# Fitting an antibody to a PqqA binding protein

An arginine at the end of a helix, followed by a phenylalanine and an aspartate in a loop, marks this site on the PqqA binding protein from Acetobacteraceae. The binder is an antibody Fv with a heavy chain (HC) and a light chain (LC). Nothing here is measured: the structures and all effects on binding are a model's predictions.

Target sequence: MTPLTEQDSPGFTRGYRLQHDKVRDQWLIQAPERALIADPIAAIVLQLLDGKRSVASIIDELCSRFDAPRETIAHDVMALLSGLIEKRVLRL

Starting design: VH: QVQLQQPGTDLVKPGASVKLSCKASGYDFTIFIMHWVKQRPGQGLEWIGNIRPRKGETNQNEKFKNKATLTVDKSSSTAYMHLSSLTSEDSAVYYCAIYDPDNSYWGQGTTLTVSS VL: DIVMTQSQKFMSTSVGDRVSVTCKASQNVDNLYAWYQQKPGQSPKALIYSATIRSSGVPDRFTGSGSGTDFTLTISDVQSEDLTEYFCEQSYGNVTTFGGGTKLEIK

The predicted pose of the binder on its target:
Amino acid sequence: MTPLTEQDSPGFTRGYRLQHDKVRDQWLIQAPERALIADPIAAIVLQLLDGKRSVASIIDELCSRFDAPRETIAHDVMALLSGLIEKRVLRL
Amino acid sequence: QVQLQQPGTDLVKPGASVKLSCKASGYDFTIFIMHWVKQRPGQGLEWIGNIRPRKGETNQNEKFKNKATLTVDKSSSTAYMHLSSLTSEDSAVYYCAIYDPDNSYWGQGTTLTVSS
Amino acid sequence: DIVMTQSQKFMSTSVGDRVSVTCKASQNVDNLYAWYQQKPGQSPKALIYSATIRSSGVPDRFTGSGSGTDFTLTISDVQSEDLTEYFCEQSYGNVTTFGGGTKLEIK
């Protein structure tokens, strides 16, 4: 398994997508046989995934909005995305 | 219910100073960078700068470095912009704004009039 | 410093048409740009962020495209309330600049 880098551009695995439940105001990861609730921070990161934009670009977008050190944002984004790649929700 | 509340108007004399306020509610004030934007009547948007609420660190448009000073009061969840040495060119609407990834939230703006 | 250029200050269109507002950055800003709508007497409203992503509550007729230096806001099936002003914006390098604006007017 190749470690995730900031130069990678992950995307959703076939059959997975992000969906907004507007009635309940929550974000869901739609899987082939179930839906998983995405926490609000994860939903923010996942909305930026299009398979084309790099992890670095995602981190920079968040840095332009949140009052947090880039190191902290990068660590949290990399951990989230790596975990979802391990679960095959996302792929490289 | 994210809200940024700004006074609607302020009238000041040339040469004076003014401190414009932006009171935030509906979110943790320290999470998002606060931005300030100027708009003269009938003109476009001009970014003044921003402030990081946790430590008060600022990043400003060079044009406004000697005009505007940005501060925050975390205890009242309020951002401030101090404008000095006012001239008629400072007459404008001033907005505060935050950008959450799903949307942006803007104050209604303070209309500053610099007049004798 | 990054200059955002909206070459057309005014564009004429009709209700039901498809119109595209363009913006050019003086250098590559990656995907760190947005589109705003501003109606007279109101504060700006975000339409598109990160190049292509619609902000919450924005109708599907608004679409953002492009990357790097050339960006387009497309409005399909123009409505009367869309006849207002649009600004592009970039935040690359934690510095924000806006385009000069494009006003959509009735033809």
């Amino acid at each position: 398994m190749t470690p995730l880098t900031e130069q990678d551009s992950p995307g959703f695995t076939r059959g997975y997508r992000l969906q907004h439940d507007k009635v309940r105001d929550q974000w869901l990861i739609q899987a082939p046989e179930r839906a998983l609730i995405a926490d609000p921070i994860a939903a923010i990161v996942l909305q930026l995934l299009d398979g084309k934009r790099s992890v670095a670009s995602i981190i920079d977008e968040l840095c332009s909005r949140f009052d947090a050190p880039r190191e902290t944002i990068a660590h949290d984004v990399m951990a989230l995305l790596s975990g979802l790649i391990e679960k095959r929700v996302l792929r490289l | 219910q994210v809200q940024l509340q700004q006074p609607g108007t302020d009238l000041v004399k040339p040469g004076a100073s003014v401190k414009l306020s932006c009171k935030a509610s509906g979110y943790d004030f320290t999470i998002f960078i606060m931005h300030w934007v100027k708009q003269r009547p009938g003109q476009g948007l001009e970014w003044i700068g921003n402030i990081r609420p946790r430590k008060g660190e600022t990043n400003q448009n060079e044009k406004f470095k000697n005009k505007a000073t940005l501060t925050v009061d975390k205890s009242s969840s309020t951002a401030y912009m101090h404008l000095s040495s006012l001239t008629s060119e400072d007459s404008a609407v001033y907005y505060c704004a935050i950008y959450d990834p799903d949307n942006s939230y803007w104050g209604q703006g303070t209309t500053l009039t610099v007049s004798s | 410093d990054i200059v955002m250029t909206q070459s057309q200050k005014f564009m004429s269109t009709s209700v039901g048409d498809r119109v595209s507002v363009t913006c050019k950055a003086s250098q590559n800003v990656d995907n760190l740009y947005a589109w705003y709508q501003q109606k007279p007497g109101q504060s700006p409203k975000a339409l598109i962020y990160s190049a292509t992503i619609r902000s919450s509550g924005v109708p599907d007729r608004f679409t953002g495209s492009g990357s790097g230096t050339d960006f387009t806001l497309t409005i399909s099936d123009v409505q009367s309330e869309d006849l207002t002003e649009y600004f592009c914006e970039q935040s690359y390098g934690n510095v924000t600049t806006f385009g000069g604006g494009t006003k959509l007017e009735i033809k």

Binder residues carry HC or LC, and unmarked residues belong to the target. Numbering runs sequentially along each chain rather than by an antibody scheme. At the start, the HC mainly faces Arg65, Phe66 and Asp67, while the LC lies along residues from Gln47 to Arg65. Each round builds on the best design so far and is compared with it.

## Round 1: HC Asp102Ala

HC Asp102, in CDR-H3, only grazes Gln47. What does trading its carboxylate for alanine's methyl group do?

Computed binding holds about level, and the replacement is not kept. Alanine grazes Gln47 too, suggesting that the charge contributes little here.

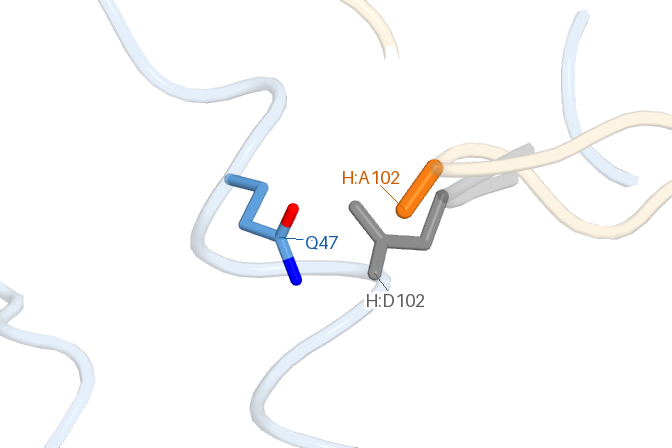
HC Asp102Ala is shown near Gln47, with the old side chain gray, the new one orange and the target blue. Each close-up shows one of several predicted models, with close polar atoms joined by dashes; a bond that most other predictions lack is treated as absent in the text.

## Round 2: HC Asn103Pro and LC Asn31Tyr/Ser55Ala/Ser91Thr

LC Asn31, in CDR-L1, rests against Arg53, and LC Ser91 brushes Ser64. HC Asn103 and LC Ser55 make no lasting target contact. How do these replacements fare together?

Computed binding goes up, and all four carry forward. LC Tyr31 still meets Arg53, the other new residues remain peripheral, and the unchanged LC Ser50 gains a hydrogen bond to Glu61. An aromatic ring may suit arginine's flat charged group, though its share of the gain is not isolated.

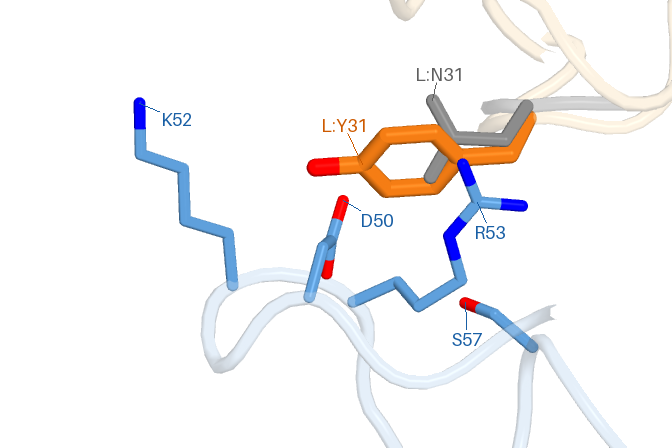
LC Asn31Tyr appears with Asp50, Lys52, Arg53 and Ser57.

## Round 3: HC Ile31Val/Phe32Gly/Pro101Leu and LC Thr52Leu

HC Ile31 and HC Phe32, in CDR-H1, lie against Phe66. HC Pro101 touches Ile44, and LC Thr52 hydrogen-bonds to Arg53. What follows when the first pair shrinks and the others become leucine?

Computed binding goes down sharply, and the model cannot place the antibody reliably. Less nonpolar cover for Phe66 and the loss of a hydroxyl beside Arg53 are both plausible causes.

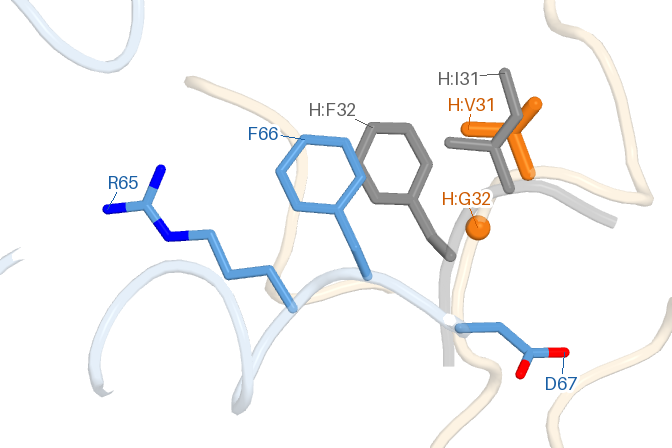
HC Ile31Val/Phe32Gly is overlaid on the earlier design's pose beside Arg65, Phe66 and Asp67.

## Round 4: HC Ile31Leu/Met34Leu

HC Ile31 touches Phe66 and forms a backbone-to-backbone hydrogen bond with Asp67, while HC Met34 has no regular target partner. Does leucine at both CDR-H1 positions make a difference?

The pair sends computed binding up and is kept. HC Leu31 preserves the old contacts, and HC Leu34 adds none. LC Tyr31 now reaches Ser57, and hydrogen bonds join LC Ser50 to Arg53 and LC Thr91 to Ser64, although LC Tyr49 leaves Arg65. The antibody may settle differently, but neither leucine can be credited alone.

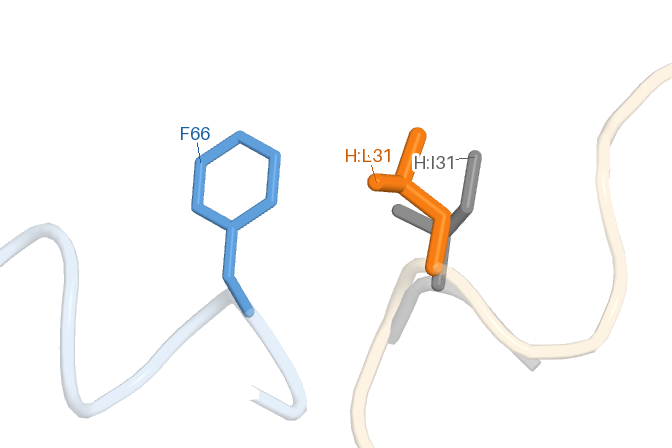
HC Ile31Leu is drawn beside Phe66.

## Round 5: HC Ile33Ala

HC Ile33, in CDR-H1, nestles against Arg65, Phe66 and Asp67, and its backbone bonds to that of Arg65. What happens when it is trimmed to alanine?

Computed binding goes down steeply. The backbone bond survives, but the packing disappears, as do the salt bridge from HC Arg52 to Asp67 and the hydrogen bond from LC Tyr33 to Arg65. Isoleucine's bulk probably fills space and steadies the neighboring polar contacts.

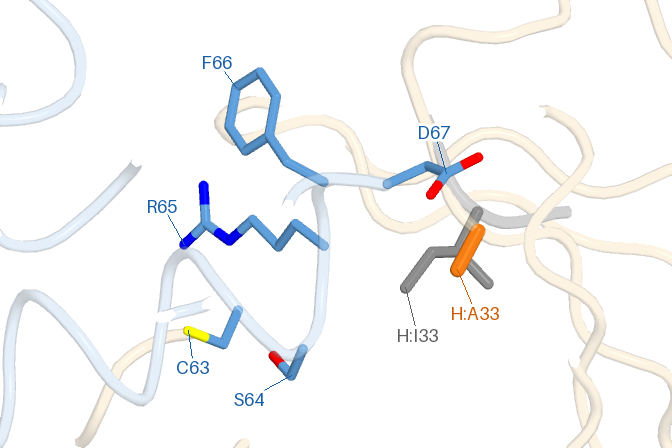
HC Ile33Ala is shown with the target segment from Cys63 to Asp67.

## Round 6: HC Leu31Tyr/Ile33Trp/Arg52Lys and LC Asp30His

HC Leu31 and HC Ile33 meet Phe66 and Asp67, and HC Arg52, in CDR-H2, pairs with the charge of Asp67. LC Asp30 hydrogen-bonds to Ser57, near the likewise negative Asp60. How does the site respond to three rings and a lysine?

Computed binding goes far down, with no dependable docked structure. Tryptophan may overfill isoleucine's space, and lysine may not reproduce arginine's bonding geometry.

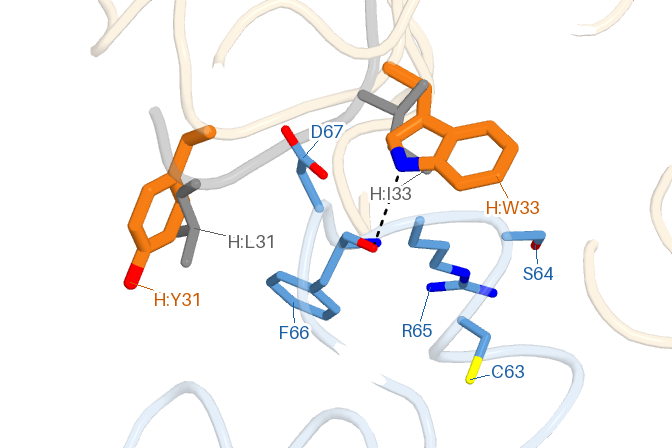
HC Leu31Tyr/Ile33Trp appears alongside Cys63 through Asp67.

## Round 7: HC Ile33Asp/Arg52Lys/Arg54Tyr and LC Ser50Trp

The old HC residues all touch Asp67, with HC Arg54 hydrogen-bonding to it. LC Ser50, in CDR-L2, bonds to Arg53 and Glu61. What comes of changing both patches?

Down goes computed binding, by a wide margin, and the antibody's placement becomes uncertain. The new aspartate could repel Asp67, while tryptophan could crowd serine's niche.

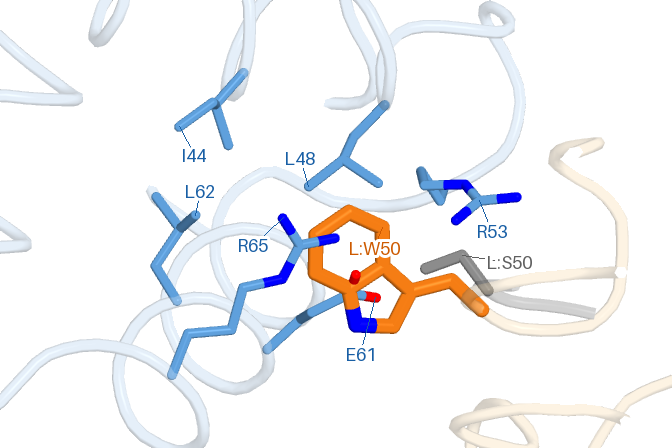
LC Ser50Trp is superimposed on the earlier design's pose near Leu48, Arg53, Glu61 and Arg65.

## Round 8: HC Tyr99Val and LC Tyr31His/Tyr49Phe/Thr91Asn

HC Tyr99 leans on Arg65, and LC Tyr31 on Arg53 and Ser57. The framework residue LC Tyr49 hydrogen-bonds to Gln47, and LC Thr91 to Ser64. What is the effect of exchanging these hydroxyl-bearing side chains?

The set drives computed binding far down. Valine still touches Arg65, but histidine keeps only Arg53, and the bonds to Gln47 and Ser64 vanish. LC Tyr33 also loses its bond to Arg65. Several small losses probably add up.

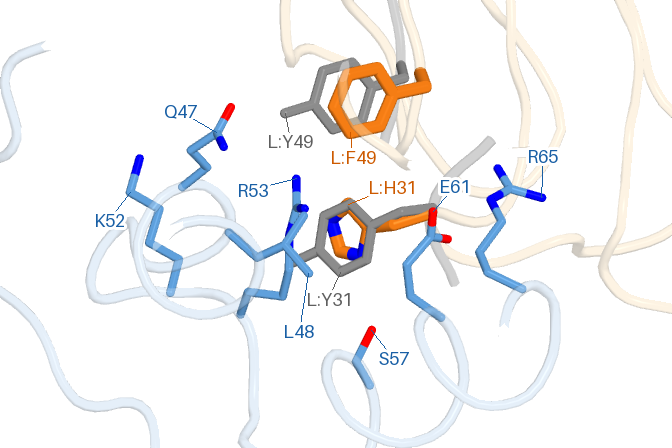
LC Tyr31His/Tyr49Phe is drawn with nearby residues including Gln47, Arg53, Ser57 and Arg65.

## Round 9: HC Ile33Val and LC Tyr33Trp

HC Ile33 spans Arg65 to Asp67, while LC Tyr33 lies against Glu61 and Arg65 and hydrogen-bonds to the latter. How do their chemical relatives compare?

Computed binding goes down. Valine keeps Arg65 and Asp67 but misses Phe66, and tryptophan finds no stable contact. HC Arg52 trades its salt bridge for bonds to the target backbone. Exact shape seems to matter at one or both positions.

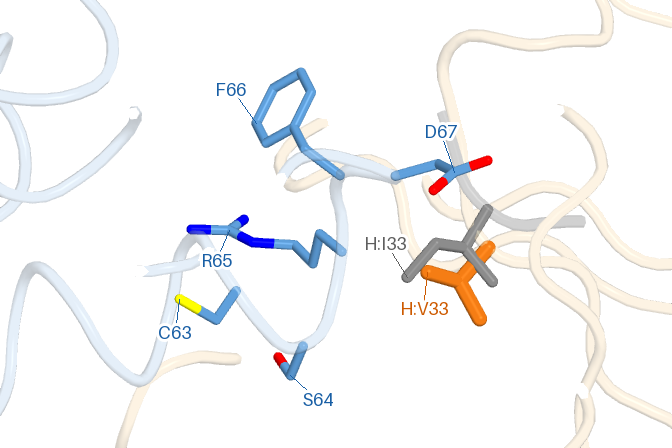
HC Ile33Val is shown next to Cys63 through Asp67.

## Round 10: HC Leu31Val/Arg54Tyr and LC Tyr31Gln/Ser50Tyr

HC Leu31 touches Phe66, HC Arg54 bonds to Asp67, and LC Tyr31 and LC Ser50 both engage Arg53. Where does this combination take the design?

It takes computed binding sharply down, leaving no trustworthy pose. A tyrosine too large for LC position 50 is one possible cause among several.

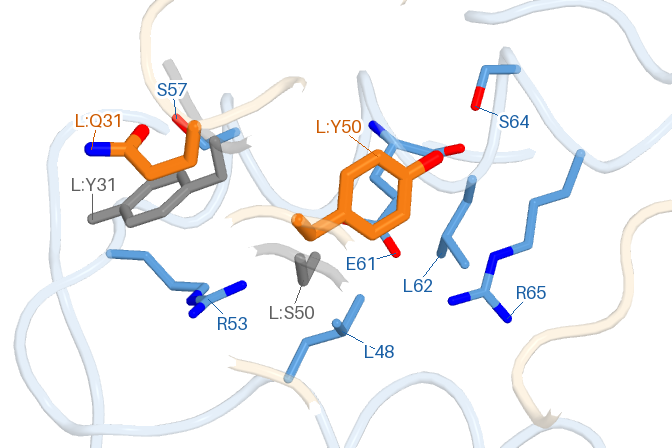
LC Tyr31Gln/Ser50Tyr is laid over the earlier design's pose near Leu48, Arg53, Ser57 and Glu61.

## Round 11: HC Leu31Phe/Arg54Phe/Asp100Glu and LC Tyr31Asn

HC Leu31 and HC Arg54 both bond to Asp67, HC Asp100 skims Arg65, and LC Tyr31 covers Arg53 and Ser57. What if the HC gains two rings and a longer acid while the LC regains its asparagine?

Computed binding goes down heavily, and the complex is too uncertain for contacts to explain it. Removing a positive charge beside Asp67 may contribute.

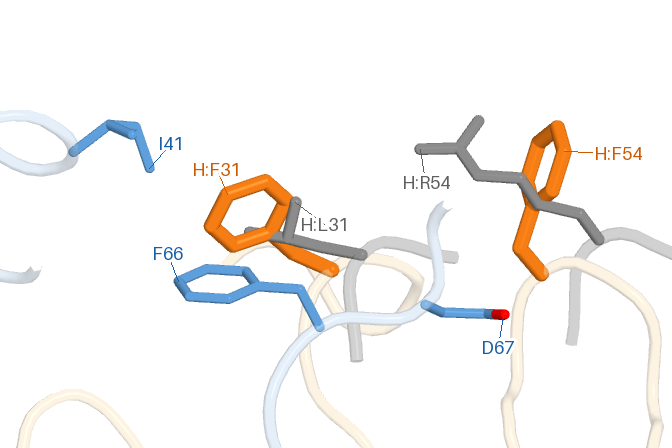
HC Leu31Phe/Arg54Phe appears with Ile41, Phe66 and Asp67.

## Round 12: LC Ser50Gln

LC Ser50 bonds to Arg53 through its backbone, and to Arg53 and Glu61 through its hydroxyl. What does a longer polar side chain do here?

This replacement alone sends computed binding far down, with no reliable placement. Since glutamine can also form hydrogen bonds, its length is the likelier problem.

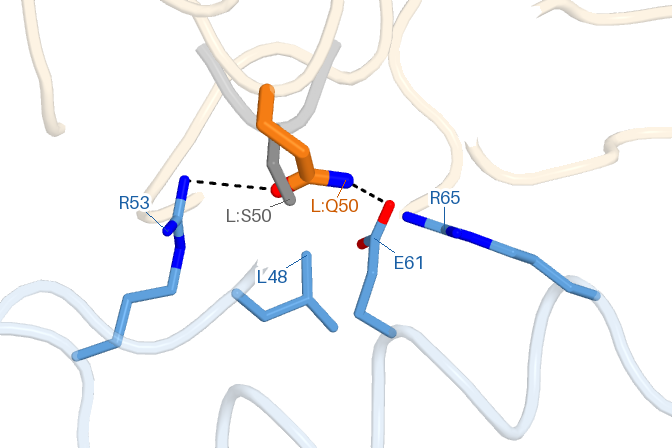
LC Ser50Gln is drawn among Leu48, Arg53, Glu61 and Arg65.

## Round 13: HC Leu31Tyr/Arg54Leu and LC Tyr49Gln/Ile53Leu

HC Leu31 contacts Phe66 and LC Ile53 contacts Leu48, while HC Arg54 and LC Tyr49 hydrogen-bond to Asp67 and Gln47, respectively. How does this exchange play out?

Computed binding goes down a long way. HC Tyr31 additionally reaches Ile41, and LC Leu53 reaches Gln47. However, HC Leu54 retains only its backbone bond to Asp67, LC Gln49 makes no bond to Gln47, and HC Tyr99 slips off Arg65. The added packing apparently cannot offset these losses.

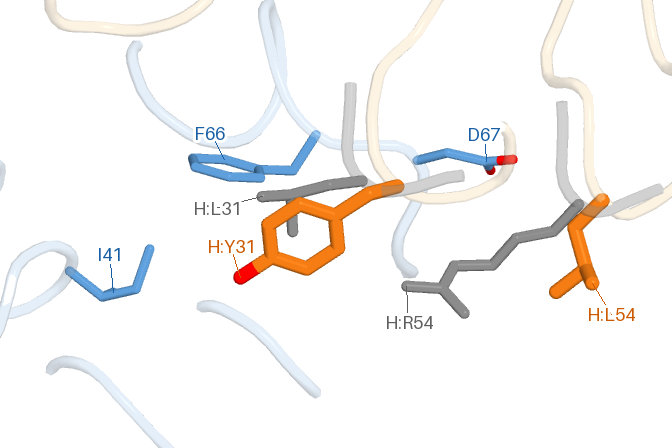
HC Leu31Tyr/Arg54Leu is shown beside Ile41, Phe66 and Asp67.

## Round 14: LC Tyr31Lys

LC Tyr31 sits against Arg53 and Ser57. What changes with a flexible, positively charged lysine?

With lysine, computed binding goes steeply down. It still touches Arg53 but loses Ser57, and LC Tyr33 gives up its Glu61 packing and Arg65 bond. Repulsion from Arg53, along with the missing ring, is the likely reason.

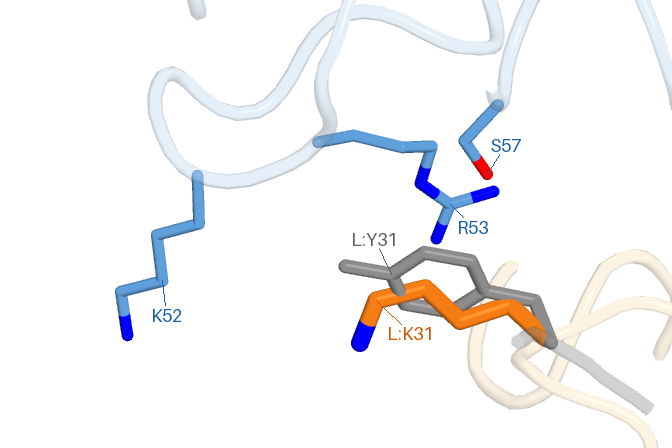
LC Tyr31Lys appears near Lys52, Arg53 and Ser57.

## Round 15: HC Pro101Arg and LC Ser50Arg

HC Pro101, in CDR-H3, rests on Ile44, and LC Ser50 links Arg53 with Glu61. How does arginine fare in both places?

Computed binding goes down greatly, and no convincing pose emerges. A long, charged side chain may suit neither the nonpolar Ile44 nor the space beside Arg53, even with Glu61 nearby.

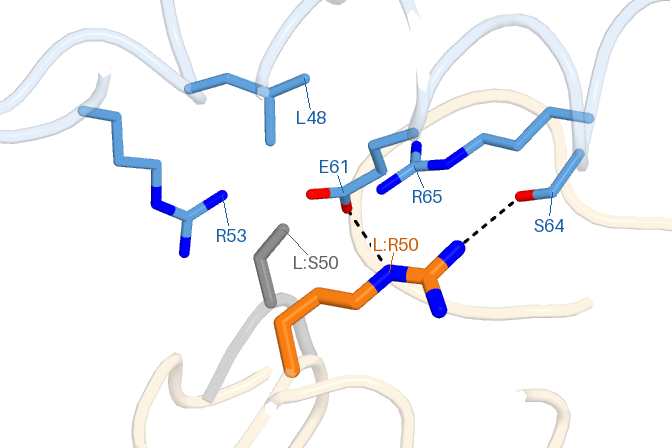
LC Ser50Arg is drawn with Leu48, Arg53, Glu61, Ser64 and Arg65.

## Round 16: HC Pro53Leu

HC Pro53 touches Asp67 from between HC Arg52 and HC Arg54 in CDR-H2. What happens when leucine takes its place?

The swap pushes computed binding far down and leaves the docking unresolved. Proline restricts the backbone, so it may hold both flanking arginines toward Asp67. Leucine might also simply be too bulky.

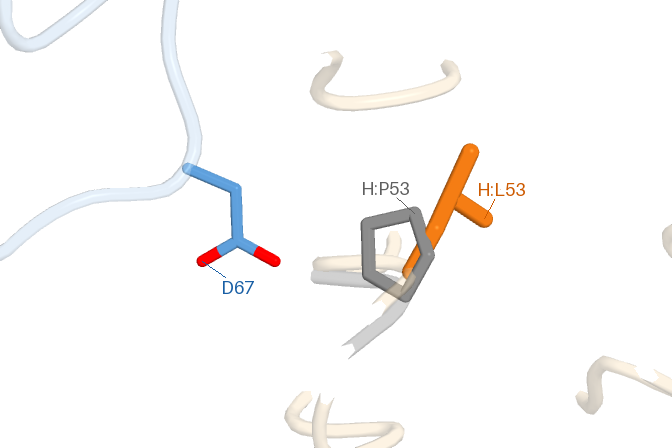
HC Pro53Leu is shown with Asp67.

## Round 17: HC Asp100Gly

HC Asp100, in CDR-H3, makes only glancing contact with the oppositely charged Arg65. What does removing its side chain do?

Computed binding goes up, and glycine is kept. Its backbone hydrogen-bonds to Arg65, while LC Tyr33 loses its own bond to that residue. Glycine's flexibility may let the loop present a carbonyl that serves Arg65 better than the poorly placed acid does.

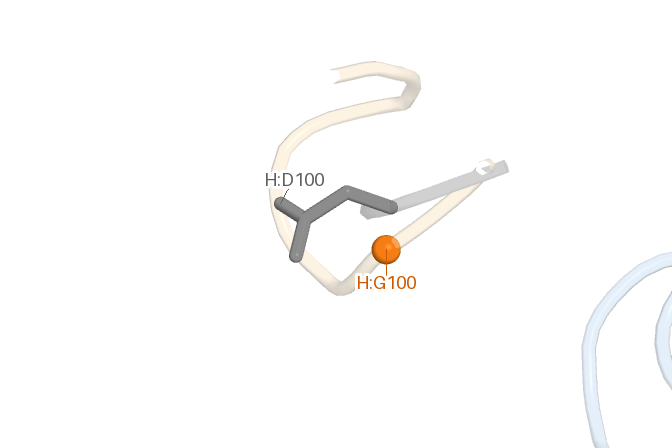
HC Asp100Gly appears alone, with no target residue close enough to be drawn.

## Round 18: HC Phe32Leu/Arg52Leu and LC Leu32Phe/Ser50Asn

HC Phe32 lies against Arg65 and Phe66, and HC Arg52 forms the salt bridge to Asp67. LC Leu32 touches Asp60, and LC Ser50 bonds to Arg53 and Glu61. What is the net effect of replacing them?

Computed binding goes sharply down. LC Phe32 adds contact with Glu61, and LC Asn50 reaches Leu48 and Arg65 but lacks the side-chain bond to Arg53. HC Leu32 loses Arg65, and HC Leu52 cannot form a salt bridge. The lost interactions probably outweigh the new ones.

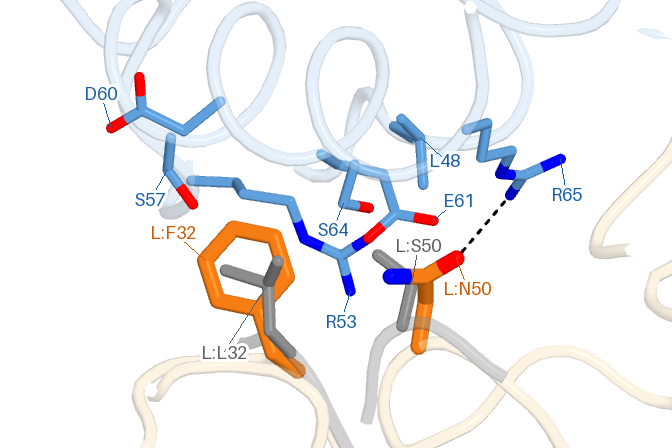
LC Leu32Phe/Ser50Asn is shown among residues including Leu48, Arg53, Asp60, Glu61 and Arg65.

## The resulting design

The best design overall comes from round 17 and carries HC Ile31Leu/Met34Leu/Asp100Gly/Asn103Pro and LC Asn31Tyr/Ser55Ala/Ser91Thr. Its computed binding is far above that of the start, and its interface is modelled with confidence.

Final design: VH: QVQLQQPGTDLVKPGASVKLSCKASGYDFTLFILHWVKQRPGQGLEWIGNIRPRKGETNQNEKFKNKATLTVDKSSSTAYMHLSSLTSEDSAVYYCAIYGPDPSYWGQGTTLTVSS VL: DIVMTQSQKFMSTSVGDRVSVTCKASQNVDYLYAWYQQKPGQSPKALIYSATIRASGVPDRFTGSGSGTDFTLTISDVQSEDLTEYFCEQTYGNVTTFGGGTKLEIK

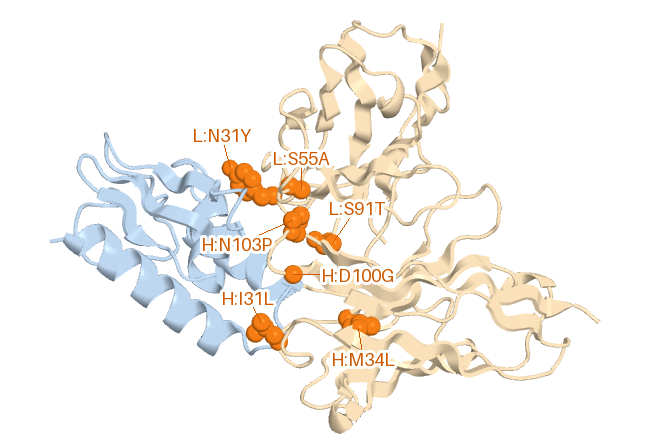
The whole final complex shows the target in pale blue, the binder in pale orange and the side chains that differ from the start as orange spheres.

## What this target wants from a binder

Around Arg65, Phe66 and Asp67, the predictions favor fitted nonpolar side chains supported by backbone hydrogen bonds: HC Leu31, HC Phe32 and, most clearly, HC Ile33. Asp67 is best served by HC Arg52 and HC Arg54 flanking a rigid HC Pro53. Arg65 takes aromatic packing from HC Tyr99 and a backbone bond from HC Gly100.

Around Arg53 and Glu61, they favor the small hydroxyl side chain of LC Ser50 and the neutral ring of LC Tyr31, with LC Tyr49 bonding to nearby Gln47. Single replacements support the preferences at HC positions 33, 53 and 100 and LC positions 31 and 50. The others rest on contacts and combined changes.

The predictions argue against trimming HC Ile33, giving up HC Pro53, placing a long or bulky residue at LC position 50, or bringing positive charge beside Arg53. They also disfavor trading the polar contacts with Asp67 for extra packing elsewhere.